# Fitting a minibinder to an arginine-rich helical surface

How does a small protein hold on to a surface that is both charged and greasy? The target, a DUF5983 family protein from Enterobacterales, posed that problem with a site where arginines lay among aromatic and aliphatic side chains. Arginine complicates the choice, because its tip can pair with an acid while its stem can rest against hydrocarbon.

The target sequence was: MEKISGIVCSTAHFTIEDNERLSWLCDSDNGPKIDWIHNTGYGYLIQLNAYRYPSIAFREWGVSREFRWFIVTMMRREKLNIINFDKDAECIDGFAVFDW

The starting binder, 83 residues long, was: SESLAERFLSAVREASRQGEFEEERPRLERLADALARDAARNGGRVSGESLKDVFQQAEALVPPSYPAGDPVLDVLADAVRRQ

Backbone model:
Amino acid sequence: MEKISGIVCSTAHFTIEDNERLSWLCDSDNGPKIDWIHNTGYGYLIQLNAYRYPSIAFREWGVSREFRWFIVTMMRREKLNIINFDKDAECIDGFAVFDW
Amino acid sequence: SESLAERFLSAVREASRQGEFEEERPRLERLADALARDAARNGGRVSGESLKDVFQQAEALVPPSYPAGDPVLDVLADAVRRQ
Repeated sequence: MEKISGIVCSTAHFTIEDNERLSWLCDSDNGPKIDWIHNTGYGYLIQLNAYRYPSIAFREWGVSREFRWFIVTMMRREKLNIINFDKDAECIDGFAVFDW
Repeated sequence: SESLAERFLSAVREASRQGEFEEERPRLERLADALARDAARNGGRVSGESLKDVFQQAEALVPPSYPAGDPVLDVLADAVRRQ
């Protein structure tokens, strides 16, 4: 048995441009359909344990430095395997918040 | 002929002189040491795995609010891209 951990937090922690990138990454028709990033209809669920260097992948895909810093910091602080970004969830103190 | 570890350490020191990274500097310097040790084990070149591990750790130590941190991360990002 292997346990995994995750959090739910607001989509406000990434930019509208980041949202466009995430939408494209999940797009089965016009994008690469990355299988560890899931569009939930209310945001995105990211399986950080499916890829060893998710921040490097996000950098290559043009995702913002603020979002990458959020990801690596939460992975380090909380030892997370999953982050579920939900538009109705609360923001986490100490990180940027974007109004989009 | 400056090694990756030397370029990274130089960028960390320059950023520190600008008044940022005082708390993070010892950890960033340990990352430079890790690059140097890995290069010594691999015939003078840092392995791709060690470089990616160091880069991800450095990203967690350099918040976006530190503009002097961009050159620090760029040294590592350029090295990753060349591999």

The binder faced the site mainly with helix 3, helix 4 and the loop between them. Every structure and binding effect here was predicted by evaluating modelled interfaces, and none was measured. Each mutant was built on the best design up to that point, the working design, and compared with it.

## Y66F

We began in the binder's loop, where Y66 only grazed target R65. The Y66F mutant was predicted to keep its affinity. Phenylalanine made no lasting target contact, which suggested that the hydroxyl had contributed little. The starting design stayed.

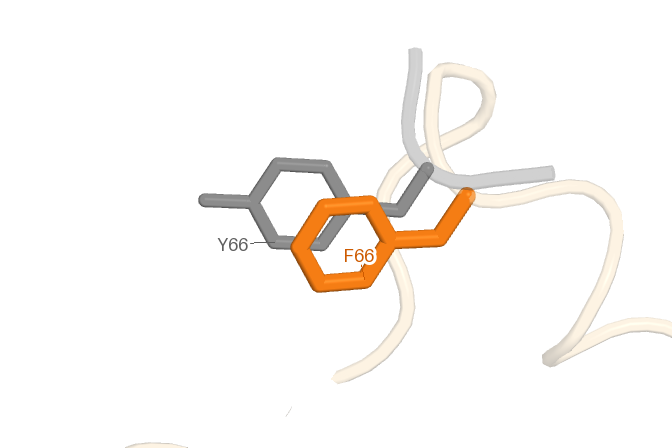
Y66F, with no target residue near enough to draw; in these close-ups the old side chain is gray, the new one orange and target residues blue. The close-ups each come from a single predicted structure, whose polar contacts are dashed; the discussion ignores those that don't recur across predictions.

## P64D

Nearby, binder P64 lay against target R65, E66 and W69. With aspartate there, predicted binding deteriorated sharply, and no reliable bound arrangement emerged. The mutation may have loosened the loop while bringing a negative charge near target E66.

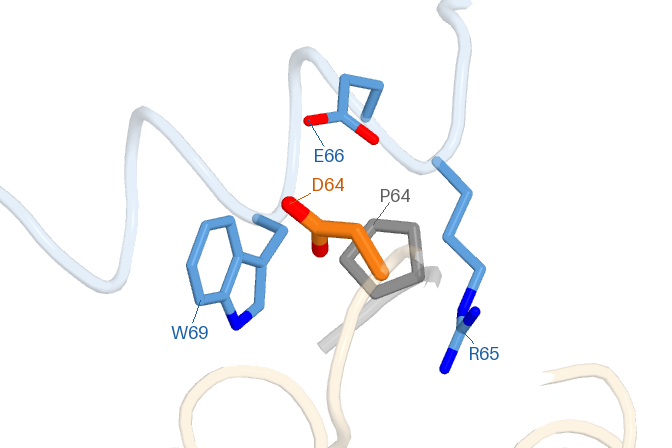
P64D laid onto the earlier design's pose, with target R65, E66 and W69.

## P64G

Glycine removed the same proline ring from target R65, E66 and W69 without adding charge. This mutant likely ranked far below the working design, and its placement was also uncertain. Charge alone therefore seemed an insufficient explanation; the ring's rigidity or surface probably mattered.

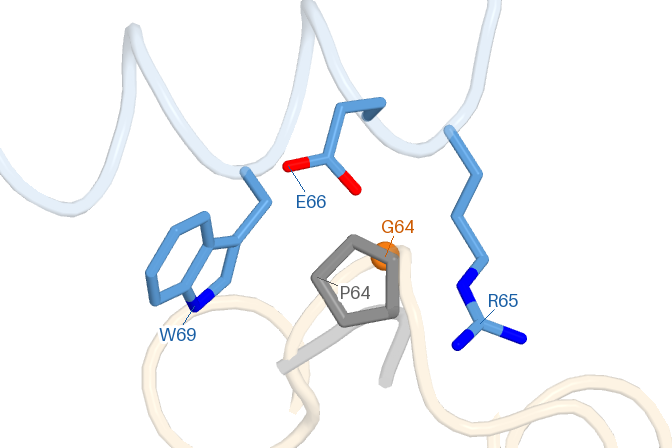
P64G with target R65, E66 and W69.

## A60Y

On binder helix 3, A60 touched target V72. The A60Y mutant gained predicted affinity and became the working design. Tyrosine spread across target V72, T73 and R76, with a backbone hydrogen bond to target W69, while binder A77 came against target R59. The ring plausibly covered surface that a methyl group could not reach.

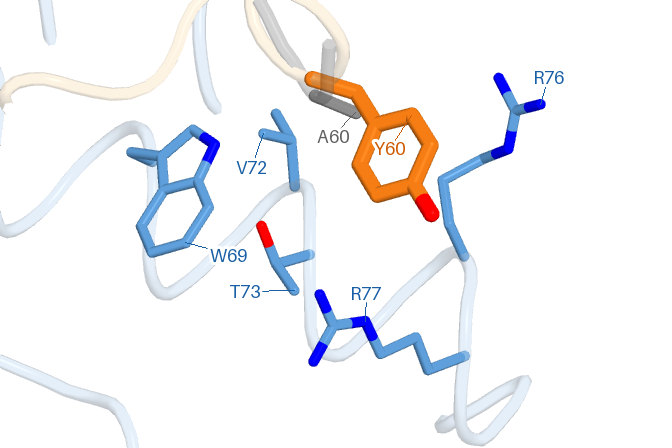
A60Y with target W69, V72, T73, R76 and R77.

## Q56E

Binder Q56 rested on target Y53 and hydrogen-bonded to target S55. With glutamate, modelled binding deteriorated. The new residue only brushed its surroundings, and binder D53 stopped leaning on target Y53. This snug spot apparently suited a neutral amide, which can donate hydrogen bonds, better than a carboxylate.

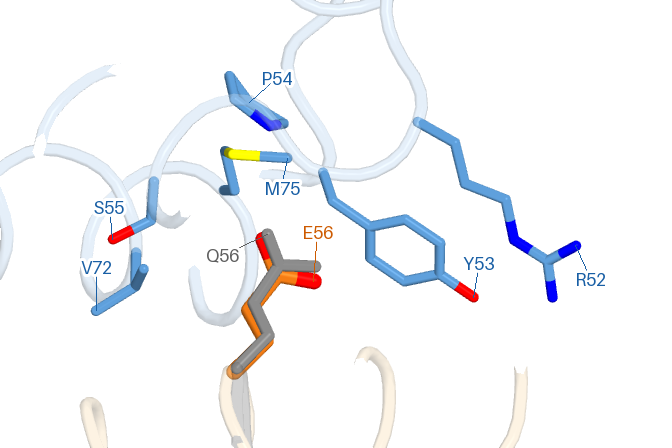
Q56E with target R52, Y53, P54, S55, V72 and M75.

## D53I

Binder D53 both hydrogen-bonded to target Y53 and lay against it. With D53I, the binder likely ranked far below the working design. Isoleucine scarcely reached that tyrosine, and binder Y60 lost contact with target V72. Losing the polar anchor may have shifted the helix.

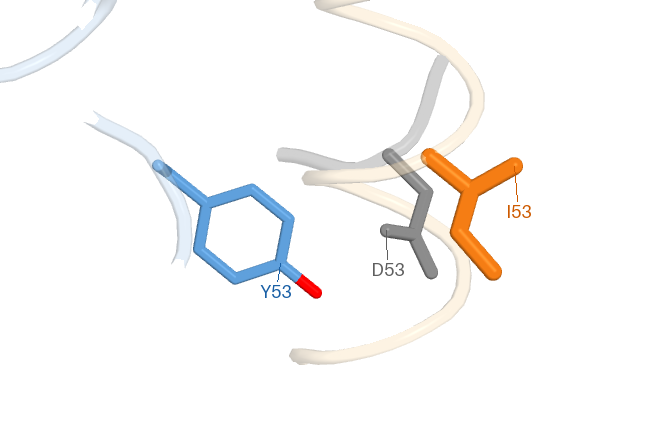
D53I with target Y53.

## P63I

Binder P63 sat on target W69 and made a backbone hydrogen bond to target R65. The P63I mutant was expected to keep roughly the same affinity, so proline stayed. Isoleucine lost the hydrogen bond but lay against target R68 and W69, and helix 3 exchanged several contacts. Gains and losses seemingly balanced.

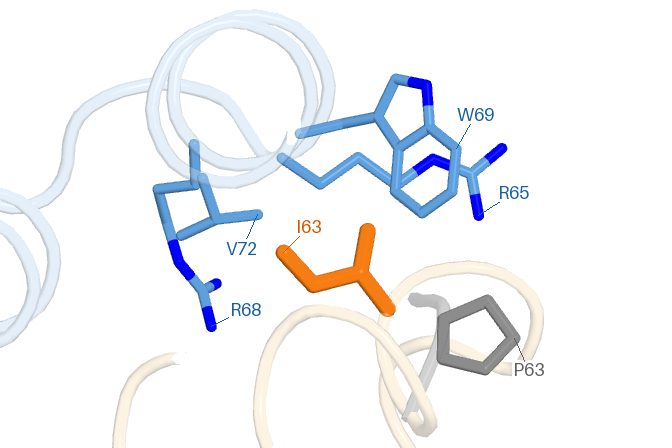
P63I, with the old binder laid onto the new pose, and target R65, R68, W69 and V72.

## A77R

On binder helix 4, A77 nestled against target R59. With arginine in its place, predicted binding deteriorated severely, and the complex could not be placed with confidence. A long, positive side chain would plausibly both crowd and repel the target's arginine.

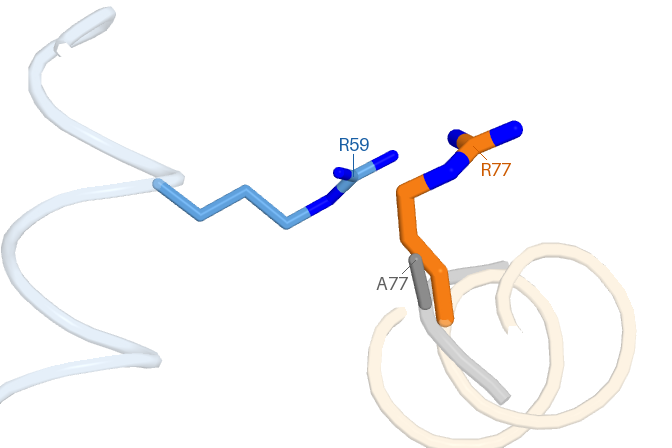
A77R with target R59.

## P64N

Next, asparagine replaced binder P64, the residue touching target R65, E66 and W69. This mutant likely ranked far below the working design. It formed hydrogen bonds to target R65 and E66 but left W69, and helix 3 lost packing against target Y53 and I56. As with aspartate and glycine, the missing proline ring was the probable cause.

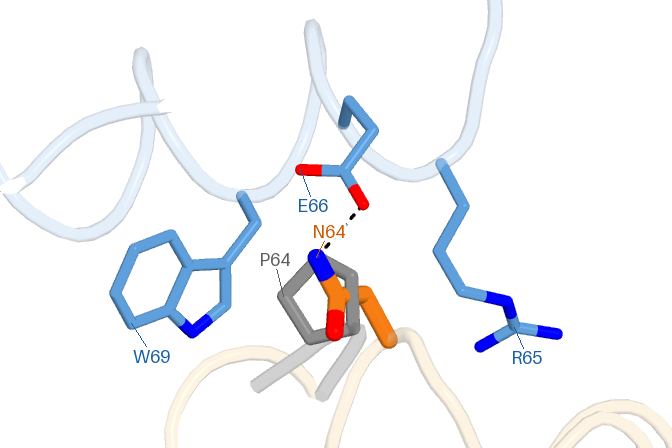
P64N with target R65, E66 and W69.

## P63Y

Tyrosine then replaced binder P63, which lay on target W69 and bonded through its backbone to target R65. The mutant lost predicted affinity. It touched both residues but lacked the hydrogen bond, and helix 3 rearranged as it had with isoleucine. Those contacts did not explain the different outcomes, though the larger ring may have fitted less well.

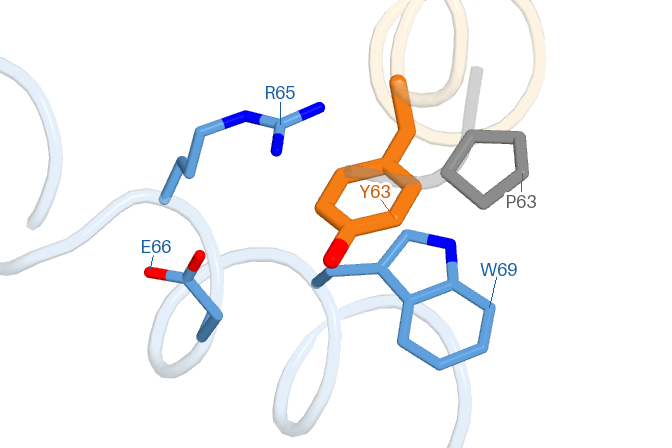
P63Y with target R65, E66 and W69.

## P63E

P63E put an acid at that same binder position, beside target W69 and R65. Modelled binding deteriorated greatly, with no dependable pose. Taken together, the substitutions suggested a preference for a compact, nonpolar residue against the tryptophan, despite the arginines nearby.

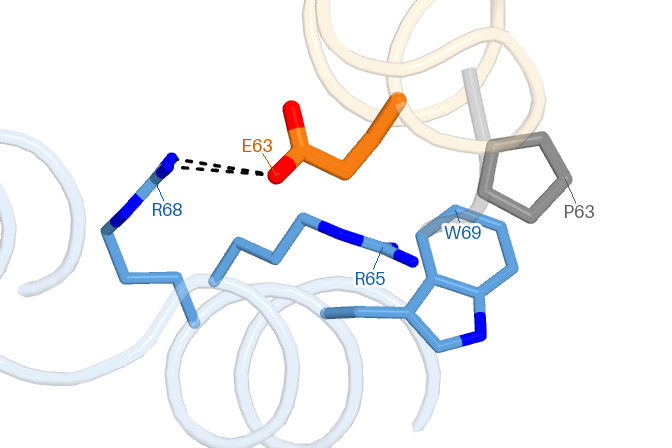
P63E with target R65, R68 and W69.

## Y66G

Binder Y66, in only faint contact with target R65, was next reduced to glycine. This mutant likely ranked below the working design. Glycine had no steady target contact, but neither had phenylalanine, so contacts could not account for the loss. The ring may have supported the binder's own loop.

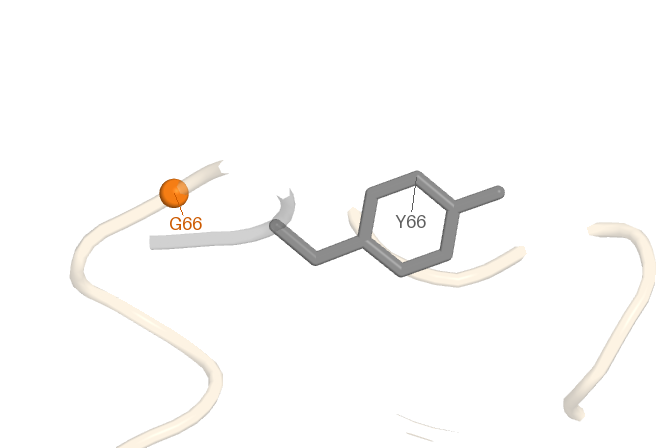
Y66G, with no target residue near enough to draw.

## F55L

On binder helix 3, F55 pressed against target I56 and R59. The F55L mutant gained predicted affinity and was carried forward. Leucine kept only the contact with I56. Binder E59 exchanged its hydrogen bond to target S55 for a salt bridge with target R59 and packing against V72, and binder Q56 bonded to the backbone of target R52. The smaller side chain may have freed R59 to pair.

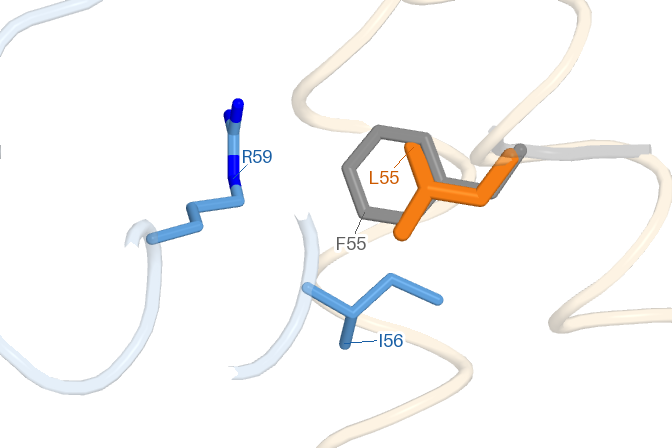
F55L with target I56 and R59.

## A77T

Binder A77, against target R59, was changed to threonine. Predicted binding deteriorated steeply. Threonine kept that contact and added a hydrogen bond, but binder E59 left target V72, and binder Y66 and D70 lost contacts with target R65. Together with the arginine mutant, this suggested little room beyond a methyl group.

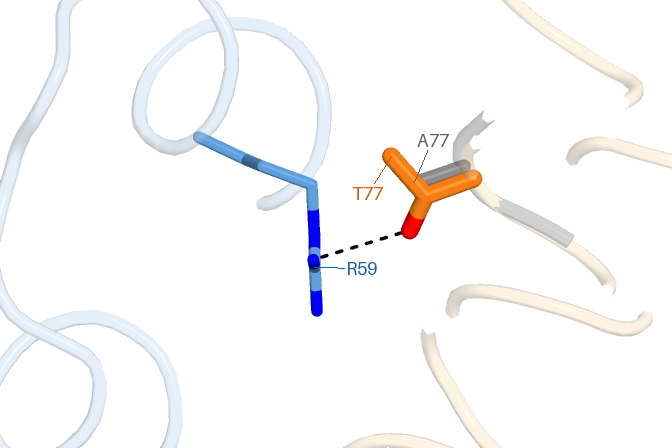
A77T with target R59.

## V62M

In the binder's loop, V62 made a backbone hydrogen bond to target R65. With V62M, the binder likely ranked above the working design, and it took over that role. Methionine kept the same bond. Binder R81 gained a salt bridge to target E60 but also approached the like charge of target R59, while binder Q56 lost its bond to target R52. These contacts left the gain unclear; the loop may have settled differently.

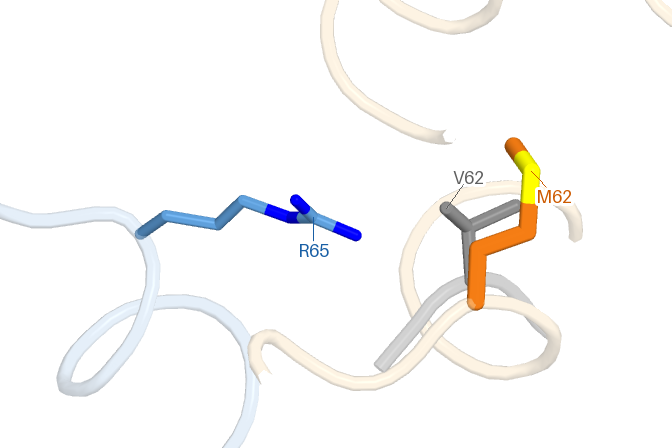
V62M with target R65.

## D70R

On binder helix 4, D70 lay against target R65 and formed a salt bridge with it. The D70R mutant was predicted to lose a great deal of affinity. Arginine hardly touched R65, and binder L73 lost its contact there too. Turning attraction into repulsion was the likely cause.

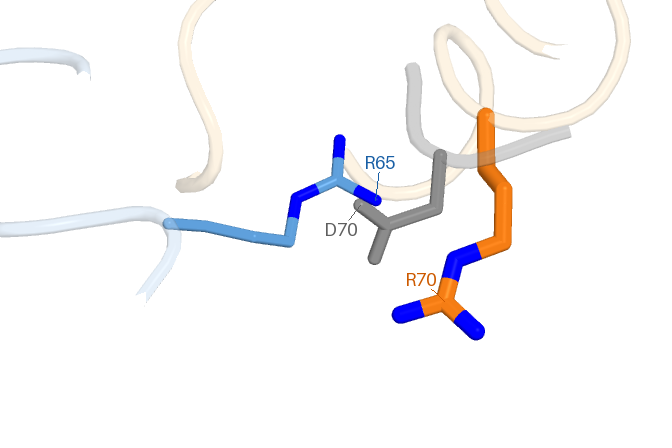
D70R with target R65.

## Y60A

Binder Y60, covering target V72, T73 and R76, was returned to alanine. Computed binding deteriorated. Alanine retained contact with V72 and R76 and the backbone hydrogen bond to target W69, but lost T73. That pointed to the ring's wider coverage as tyrosine's advantage.

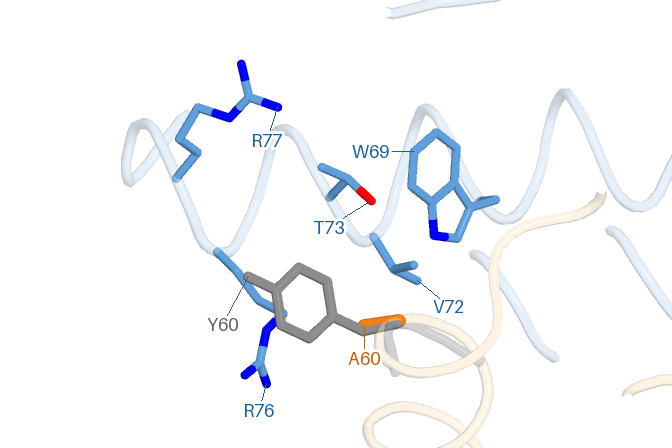
Y60A with target W69, V72, T73, R76 and R77.

## Y60D

Aspartate also replaced binder Y60 over target V72, T73 and R76. This mutant likely ranked far below the working design. Yet it gained a hydrogen bond to T73 and a salt bridge to R76. Those bonds probably could not repay the lost ring and the cost of stripping water from a carboxylate.

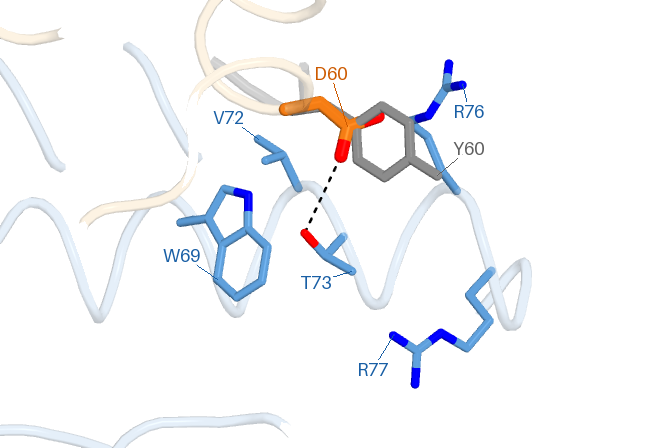
Y60D with target W69, V72, T73, R76 and R77.

## L73D

On binder helix 4, L73 rested against target R65. The L73D mutant lost much of its predicted affinity. Aspartate formed a salt bridge with target R59 instead, while binder E59 and R81 lost packing against target R68 and E60, respectively. The ion pair seemed a poor exchange for leucine's nonpolar surface.

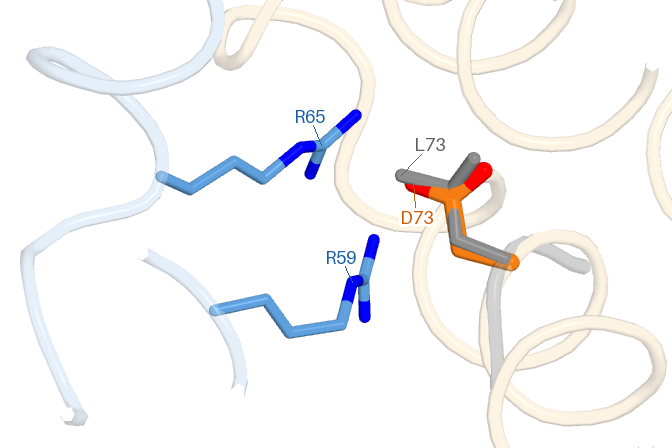
L73D with target R59 and R65.

## The design with F55L+A60Y+V62M

The best design overall carried F55L+A60Y+V62M. It was predicted to bind far better than the start, with a confidently modelled interface.

Its sequence was: SESLAERFLSAVREASRQGEFEEERPRLERLADALARDAARNGGRVSGESLKDVLQQAEYLMPPSYPAGDPVLDVLADAVRRQ

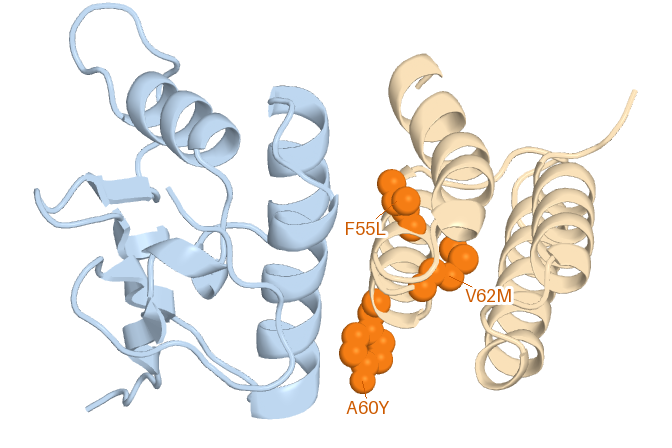
The final complex, with the target pale blue, the binder pale orange and side chains differing from the start as orange spheres.

## What this target asked of a binder

Along binder helix 3, the predictions favored aspartate at 53 against target Y53, and neutral glutamine at 56 beside target Y53 and S55. They preferred leucine to phenylalanine at 55, against target I56, and a broad aromatic ring at 60, over target V72, T73 and R76. Binder E59 bridged target R59 and R68, though it was never varied.

In the binder's loop, they favored methionine over valine at 62, proline or isoleucine at 63, and above all proline at 64, against target R65, E66 and W69. An aromatic residue at 66 seemed to help indirectly. On binder helix 4, they favored aspartate at 70 and leucine at 73 around target R65, with a small alanine at 77 beside target R59.

They argued against placing arginine opposite the target's arginines, enlarging binder position 77, or introducing acids at binder positions 56, 60, 63, 64 and 73. For all its positive charge, this site was predicted to reward keeping established salt bridges and close nonpolar fit over trading that fit for new polar bonds.